Side-chain recognition between a nanobody and a flavodoxin-like protein

The target was a flavodoxin-like domain-containing protein from Beggiatoa, possibly one domain of a longer chain: MKKKVLITYASRAGSTQGIAQAIGEVFVRHEADVEVRFILDIKDIQTYDIVIIGSPIRDMAWLPEAIRFINIQQQALKHKKVAYFIVGMTLRENTPENCETALHVLDPIKQILQPIDIGLFAGALLRDKRLKFIWWFIAKITGLPDGDFRNFHLVREWADQLAKRLLQEESVPNIAEVSTLQTEK

The starting binder was a nanobody of 124 residues, numbered sequentially rather than by an antibody scheme: QVQLQESGGGLVQAGGSLRLSCATSTHTSSLAALAWFRQAPGKEREFVAVLYGISGYTDYANSVKNRFTISRDNAKNTVYLQMNSLKPEDTAVYYCAANQYVVRGDRSEKYENWGQGTQVTVSS

Predicted complex (target, then binder):
Amino acid sequence: MKKKVLITYASRAGSTQGIAQAIGEVFVRHEADVEVRFILDIKDIQTYDIVIIGSPIRDMAWLPEAIRFINIQQQALKHKKVAYFIVGMTLRENTPENCETALHVLDPIKQILQPIDIGLFAGALLRDKRLKFIWWFIAKITGLPDGDFRNFHLVREWADQLAKRLLQEESVPNIAEVSTLQTEK
Amino acid sequence: QVQLQESGGGLVQAGGSLRLSCATSTHTSSLAALAWFRQAPGKEREFVAVLYGISGYTDYANSVKNRFTISRDNAKNTVYLQMNSLKPEDTAVYYCAANQYVVRGDRSEKYENWGQGTQVTVSS
């Protein structure tokens, strides 16, 4: 029986949707029953075996709707295989410091629900061409670069390894089982 | 709402070739899944081919592998199905389908946008 996988994401600027869809394409190639959906369009997750949840970083936090989704769904998610992914412009420079900073954004959320894995990906500022001079001036003033820094090879590689881990029967415990394994000593 | 219009169907002899086109009302680069399905008289609609928008990955029904090729031209906002080595069993109405989200591409119920269909008839 094929595993049912939900990949859901919060977004403001649209760059997270493309990353979520690339993850979805990898899971389709591993023959999973895949749904990719914007997080505010999700009402019920009961039928999914695997849930992958992503958000960009805004103001050193995930978007509020991603946090709310995990809070609302936490009882259902505890019985599922859960992974997160983070999208951030600082991750265009993949230093240990930038990765550590991005991971700490998830500290409050890990207290609610510990994931099996976390993906770290660079984002994009995808812009209306009519406003190009305005965005150029904003980038000059703020130091926030415009452009598309997403590395879809890294996204696909992470998703491929995750799919191999999660779609093998009895090879990856659910979140409750992972907690049990960590505390057996 | 994405509008899809198929063209290029017709009558062809067995062993022949035909290329179907599907014009889209939006940029094909913004569509996450692009697919062809077909329906023969008295049969259920069946999967033919899918193209995924981010990677360009394609997949095919076993009955058409190595004979049919799905492709797209984003400059023309058009999806193609090249059909080679046609057989009488390929006779059907062919439908273009598209979705803005990645879905399991062989499941017709997952697609939100459909064309009207174009008839392909393969004579022996």

The site comprised a target helix bearing Gln21, Glu25, Val28 and Arg29, strand residues including Tyr9 and Asp33 to Phe38, and Phe152 and Arg156 from another helical segment. The binder's CDR2 loop lay against the helical portion, with its Tyr57 on target Arg29, while CDR3 reached across to the strands. All structures and effects on binding described here came from computation, not experiment. Each variant was built on the best design so far, called the reference, and compared with it.

Of the two, the reference and the Gln100Asp/Tyr101Asp variant, the better predicted binder was the reference, by a wide margin. In CDR3, Gln100 had made a backbone hydrogen bond with target Gln21, and Tyr101 had rested on target Tyr9 and Val36. The variant could not be placed reliably. A short, charged aspartate was probably a poor replacement for a ring covering that nonpolar surface.

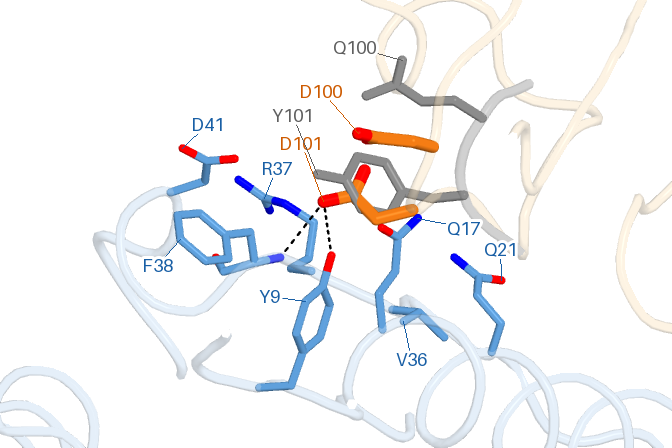
Gln100Asp/Tyr101Asp near target Tyr9, Gln21 and Val36, with old side chains in gray, new ones in orange and target residues in blue. Only one of the repeated predictions is pictured each time, with dashes for its possible hydrogen bonds; a bond that most other predictions lack is treated as absent in the text.

The binder with Tyr52Phe/Lys110Asp was a much weaker predicted hit than the reference. Tyr52 in CDR2 had lain against target Glu25 and Val28, and Lys110 in CDR3 had formed salt bridges with target Asp33 and Glu35. No dependable complex emerged. Phenylalanine removed only a hydroxyl, whereas aspartate put a negative charge where two acids had been met, making repulsion a plausible cause.

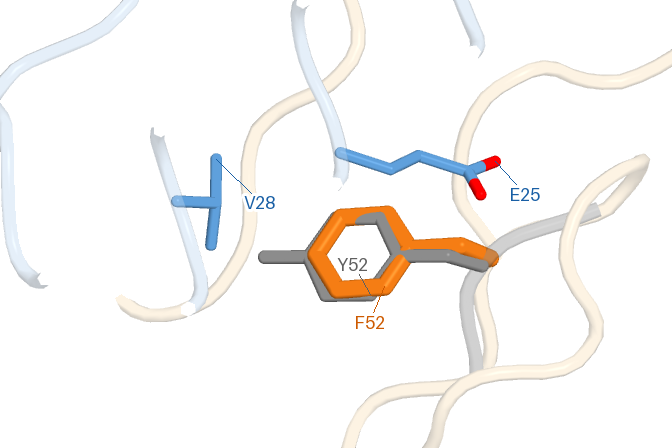
Tyr52Phe beside target Glu25 and Val28, with the variant overlaid on the reference pose.

With Tyr52Leu/Arg104Leu, the binder was predicted to hold the target far less firmly, and its position became uncertain. Binder Arg104 had pressed against target Lys2, so leucine removed a close pairing of like charges. Any such relief was apparently outweighed by the loss of arginine's long side chain, of the flat ring at 52, or of both.

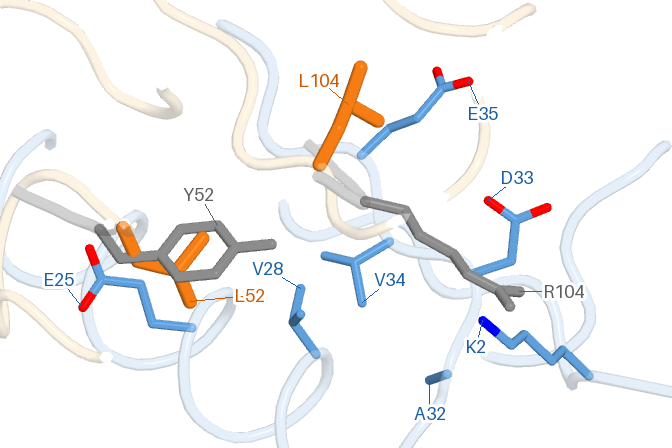
Tyr52Leu/Arg104Leu with target Lys2, Glu25, Val28 and Asp33.

When Ala32Val/Ser55Gly/Val103Arg was introduced, the modelled target found the binder a much looser partner. Binder Ser55 had hydrogen-bonded to target Glu25 through both backbone and side chain, and glycine had no hydroxyl to offer. Binder Ala32 in CDR1 had only grazed target Gln21 and Glu25, as Val103 had grazed target Val28 and Val34. Larger residues there may have caused crowding, but no trustworthy pose was available to show it.

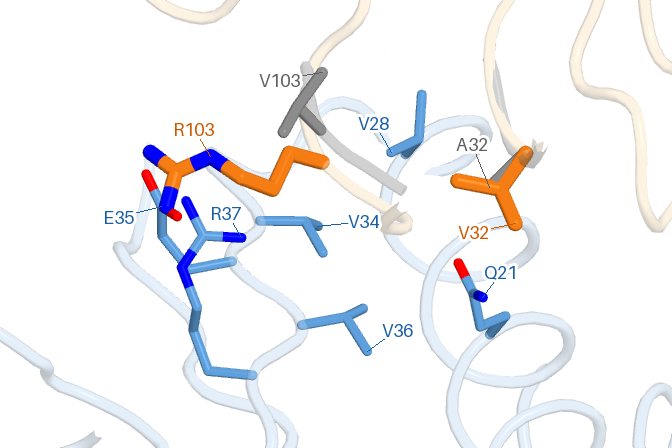
Ala32Val/Val103Arg near target Gln21, Val28 and Val34, with the variant overlaid on the reference pose.

Relative to the reference, Tyr52Ile/Val102Ile made the predicted interaction much weaker. Binder Val102 had nestled among target Gln21, Gly24, Glu25 and Val36, with a backbone hydrogen bond to Gln21. A glycine on a helix leaves a shallow hollow, which even one extra carbon might overfill. The complex was poorly defined, however, and the binder had also lost its ring at 52.

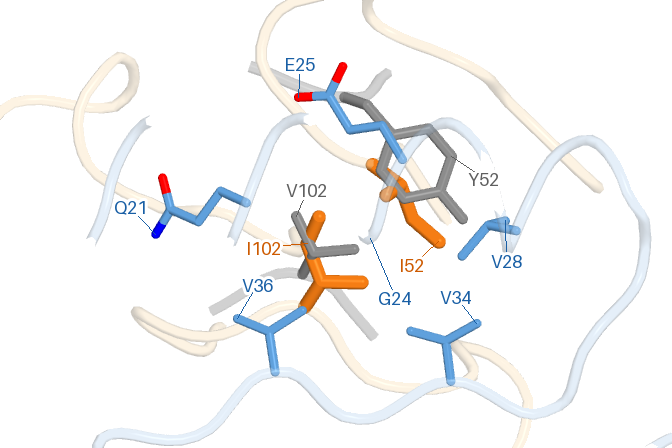
Tyr52Ile/Val102Ile among target Gln21, Gly24, Glu25, Val28 and Val36.

The Ser55Asp/Tyr101Phe variant registered as a predicted regression from the reference, with no settled binding mode. Aspartate replaced the hydroxyl that had bonded to target Glu25 with a group that normally cannot donate a hydrogen bond. Phenylalanine kept a ring for target Tyr9 and Val36 but gave up the polar tip.

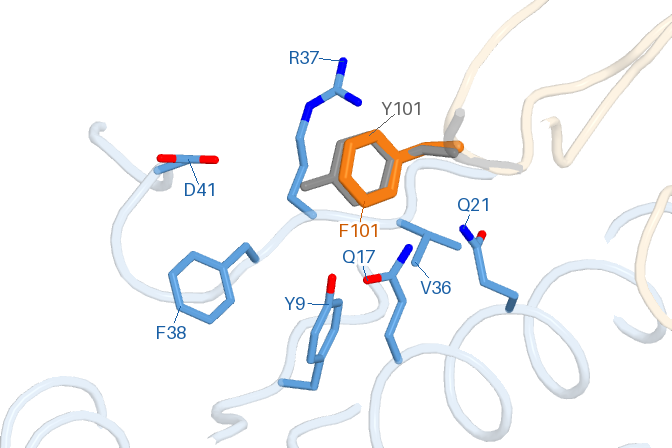
Tyr101Phe near target Tyr9, Gln21, Val36 and Arg37.

Between the reference and the Tyr52Asn/Val103Ile variant, the prediction strongly preferred the reference. Asparagine offered little of the broad surface that tyrosine had laid over target Glu25 and Val28, and isoleucine enlarged a residue at the margin of the interface. The lost packing seemed the likelier cause, though the variant's placement was too doubtful to confirm it.

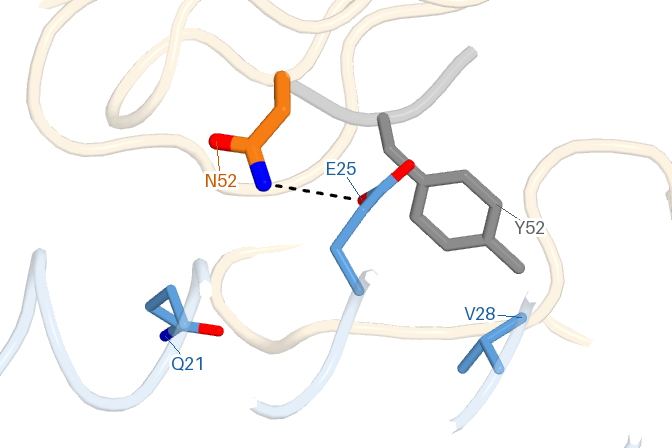
Tyr52Asn beside target Gln21, Glu25 and Val28.

Carrying Tyr52Val/Gly53Ser, the binder was a far weaker computed hit and had no well-defined pose. Binder Gly53 had only brushed target Glu25, and serine added a small polar group there. Valine was probably too short to span target Glu25 and Val28 as tyrosine had.

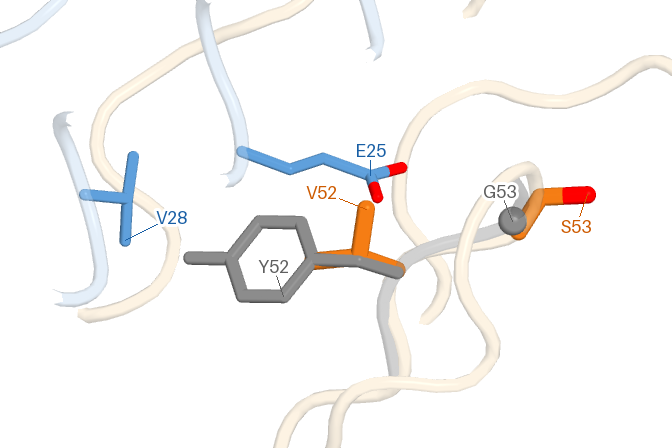
Tyr52Val/Gly53Ser beside target Glu25 and Val28, with the variant overlaid on the reference pose.

With Ser55Val/Tyr101Phe, the binder was expected to grip the target much less firmly, and no reliable arrangement was found. This variant differed from Ser55Asp/Tyr101Phe only at 55, and its predicted loss was larger. Charge repulsion alone therefore could not explain the results at that position. Glycine, aspartate and valine all lacked the hydroxyl that serine directed at target Glu25.

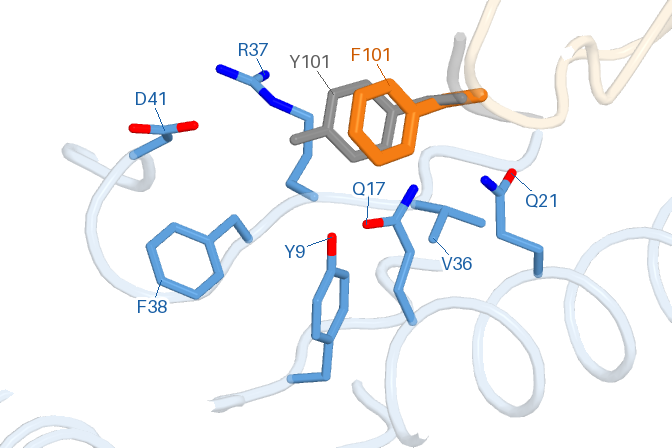
Tyr101Phe with target Tyr9, Gln17, Val36 and Phe38.

Once Gly53His/Ile54Ser was in place, the target was predicted to find the binder a far tighter partner. Binder Ile54 had packed against target Ala22, Glu25 and Phe152. Ser54 kept the Ala22 contact and a backbone hydrogen bond to Glu25, gave up the other packing, and gained a hydrogen bond to target Arg156. Binder His53, like glycine, scarcely met Glu25. The contacts suggested that a small polar residue suited the space between the two charged target residues, although neither substitution was tested alone. Both were carried into the new reference.

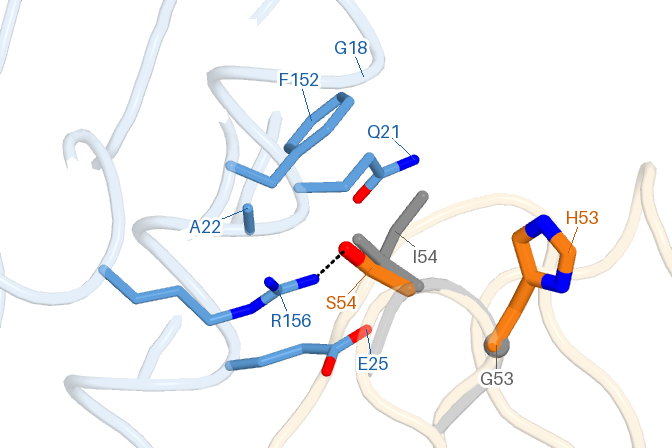
Gly53His/Ile54Ser near target Ala22, Glu25, Phe152 and Arg156.

Against this reference, Tyr101Leu/Val102Leu/Arg107Lys weakened the predicted interaction. Binder Leu101 left target Tyr9, Val36 and Arg37 and lay on target Gln17 instead. Leu102 stopped packing on target Gln21 but kept its backbone hydrogen bond there and paired with the backbone of target Val36. Lys107 did not retain arginine's salt bridge to target Asp33. Elsewhere, binder Ser54 settled on target Glu25 and Arg104 paired with the backbone of target Val34, while Lys110 came close to the like charge of target Lys4. The losses apparently outweighed the new bonds, and the reference stood.

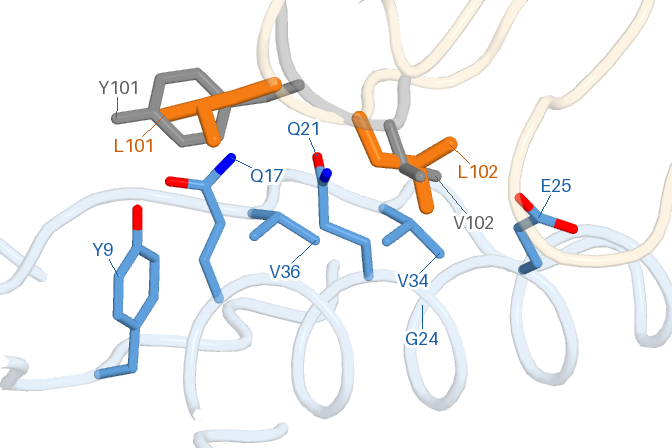
Tyr101Leu/Val102Leu with target Tyr9, Gln17, Gln21, Gly24 and Val36.

The Tyr52Trp/Arg104Tyr variant amounted to a large predicted step back and could not be positioned with confidence. Tryptophan kept an aromatic surface for target Glu25 and Val28 but may have been too bulky. Tyrosine at 104 removed the charge beside target Lys2, along with a flexible chain that may have suited this polar edge.

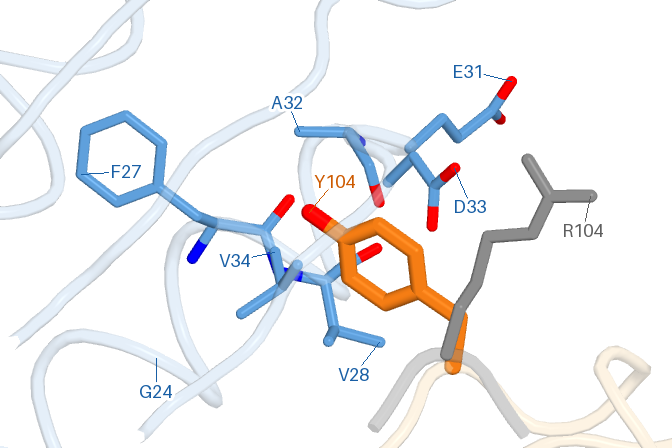
Arg104Tyr near target Val28, Glu31, Asp33 and Val34, with the variant overlaid on the reference pose.

Of the reference and the Ser54Thr/Val102Gln/Val103Trp variant, the reference was by far the better modelled binder. Threonine kept a hydroxyl for target Arg156 but added a methyl group, glutamine brought a long polar chain to the hollow at target Gly24, and tryptophan added bulk near target Val28 and Val34. Crowding was a reasonable inference, though the uncertain structure could not locate it.

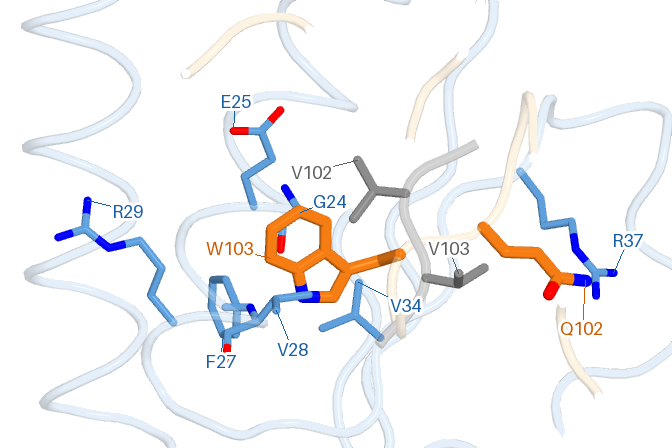
Val102Gln/Val103Trp near target Gly24, Glu25, Val28 and Val34, with the variant overlaid on the reference pose.

The binder with His53Ser/Gln100Asp/Tyr101Gln was a stronger predicted hit than the reference. Binder Gln101 lost tyrosine's contact with target Arg37, but still packed on target Tyr9 and Val36 and added hydrogen bonds to target Tyr9 and Gln21. Ser53 gained a backbone hydrogen bond to target Glu25, whereas Asp100 lost the one to Gln21. Binder Ser54 shifted its packing from target Ala22 to Glu25, Arg104 paired with the backbone of target Val34, and Lys110 regained a salt bridge to target Asp33.

This variant became the reference. Glutamine seemed to combine enough length for packing with an amide for hydrogen bonding, although the credit could not be divided. Asp100 and Ser53 had each appeared in a much poorer variant, which suggested that their companions, Asp101 and Val52, had been the liabilities.

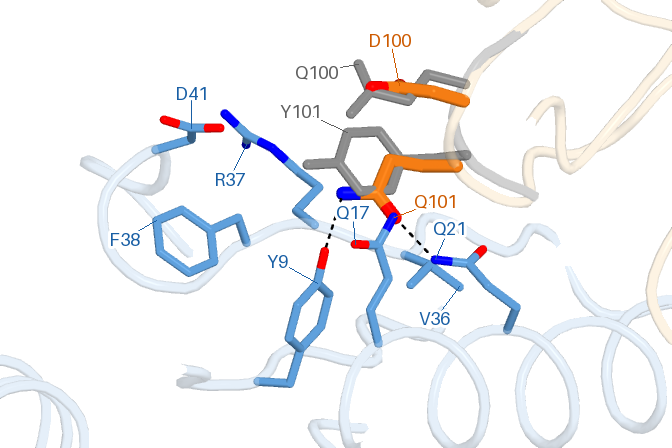
Gln100Asp/Tyr101Gln with target Tyr9, Gln17, Gln21 and Val36.

With Ala32Phe/Tyr52Leu/Ser54His, the binder's computed hold on the target was far less firm, and its pose was unresolved. Binder Ala32 now sat against target Gln21, and Ser54 bonded to target Glu25 and Arg156. Rings at these close positions may not have fitted, and leucine again removed the aromatic cover from target Glu25 and Val28.

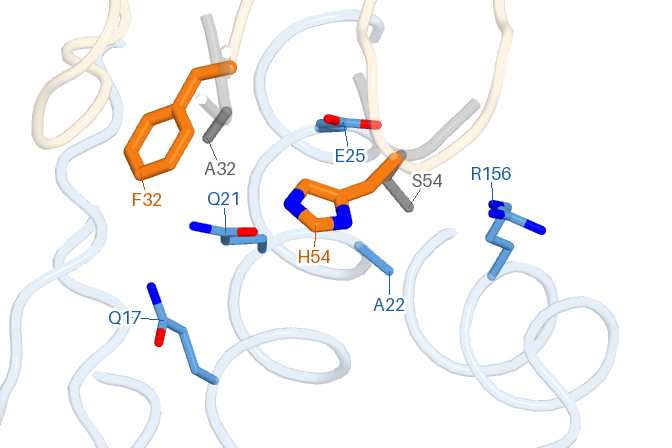
Ala32Phe/Ser54His near target Gln21, Ala22, Glu25 and Arg156.

Given Ser55Lys/Val102Tyr, the binder was expected to be a much looser partner for the target. Lysine might in principle have paired with target Glu25, but it replaced a short hydrogen bond donor with a long one. Tyrosine was probably too large for the hollow at target Gly24, where Val102 by now also paired with the backbone of target Val36. No credible complex was obtained to distinguish these effects.

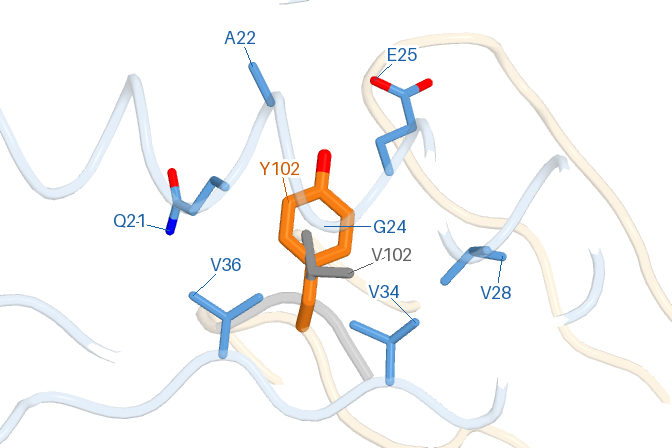
Val102Tyr among target Gln21, Gly24, Glu25 and Val36.

Compared with the reference, Ala33Val/Ser108Arg strengthened the predicted interaction. Neither binder position, 33 in CDR1 or 108 in CDR3, made a steady target contact before or after. Binder Arg104 gave up packing on target Lys2 and Asp33 and gained a hydrogen bond to the backbone of target Glu31. An indirect effect on loop shape was possible, but direct contacts did not explain the gain. Both substitutions were carried forward.

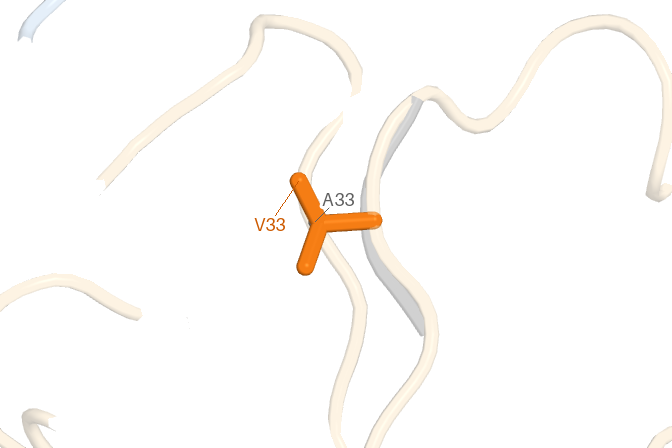
Ala33Val in the binder, with no target residue close enough to be drawn.

The Ala32Val/Ser54Asn variant was predicted to fall far short of the reference. Binder Val32 packed on target Gln21, which alanine had only skimmed in this reference. Asn54 kept the backbone hydrogen bond to target Glu25 but lost serine's packing there and its hydrogen bonds to target Arg156. Neighbouring binder Ser53 also lost its bond to Glu25. Polarity alone was apparently insufficient at 54, although valine may have helped to displace the loop.

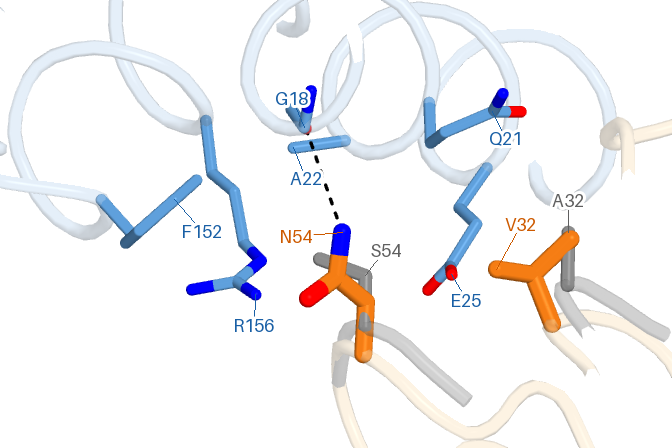
Ala32Val/Ser54Asn near target Gln21, Ala22, Glu25 and Arg156.

The best design overall carried Ala33Val/Gly53Ser/Ile54Ser/Gln100Asp/Tyr101Gln/Ser108Arg relative to the start. It was predicted to bind far better than the starting nanobody, through a confidently modelled interface, and had this sequence: QVQLQESGGGLVQAGGSLRLSCATSTHTSSLAVLAWFRQAPGKEREFVAVLYSSSGYTDYANSVKNRFTISRDNAKNTVYLQMNSLKPEDTAVYYCAANDQVVRGDRREKYENWGQGTQVTVSS

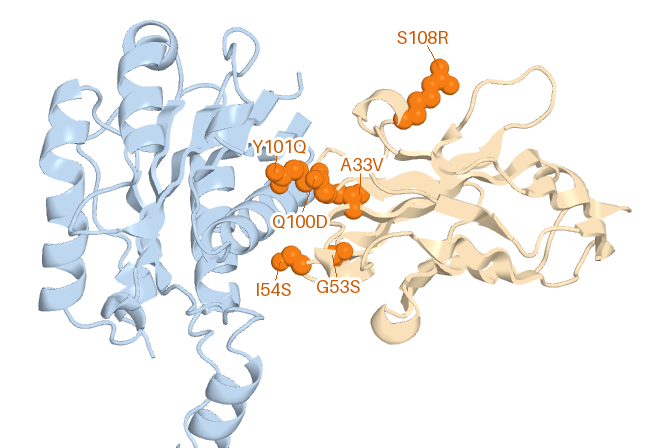
The whole final complex, with the target in pale blue, the binder in pale orange and side chains that differ from the start as orange spheres.

The predictions favored a binder that surrounded target Glu25 with small polar residues. Serines at 53, 54 and 55 all made backbone hydrogen bonds to it, Ser55 added its hydroxyl, and Ser54 also engaged target Arg156. Tyr52 covered target Glu25 and Val28, and Tyr57 rested on target Arg29. In CDR3, the preferred residues were glutamine at 101 to pack and hydrogen-bond at target Tyr9, a compact valine at 102 over target Gly24 and Val36, arginine at 104 to reach the backbone near target Glu31, and lysine at 110 for target Asp33 and Glu35.

The predictions disfavored every variant that replaced binder Tyr52, Ser55 or Val102, enlarged Ala32, Ser54 or Val103, or put an acid at 101 or 110. Because these substitutions always came with others, the pattern was firmer than the verdict on any one of them: this target appeared to want close-fitting side chains and well-placed hydrogen bonds, with little added bulk along its helix.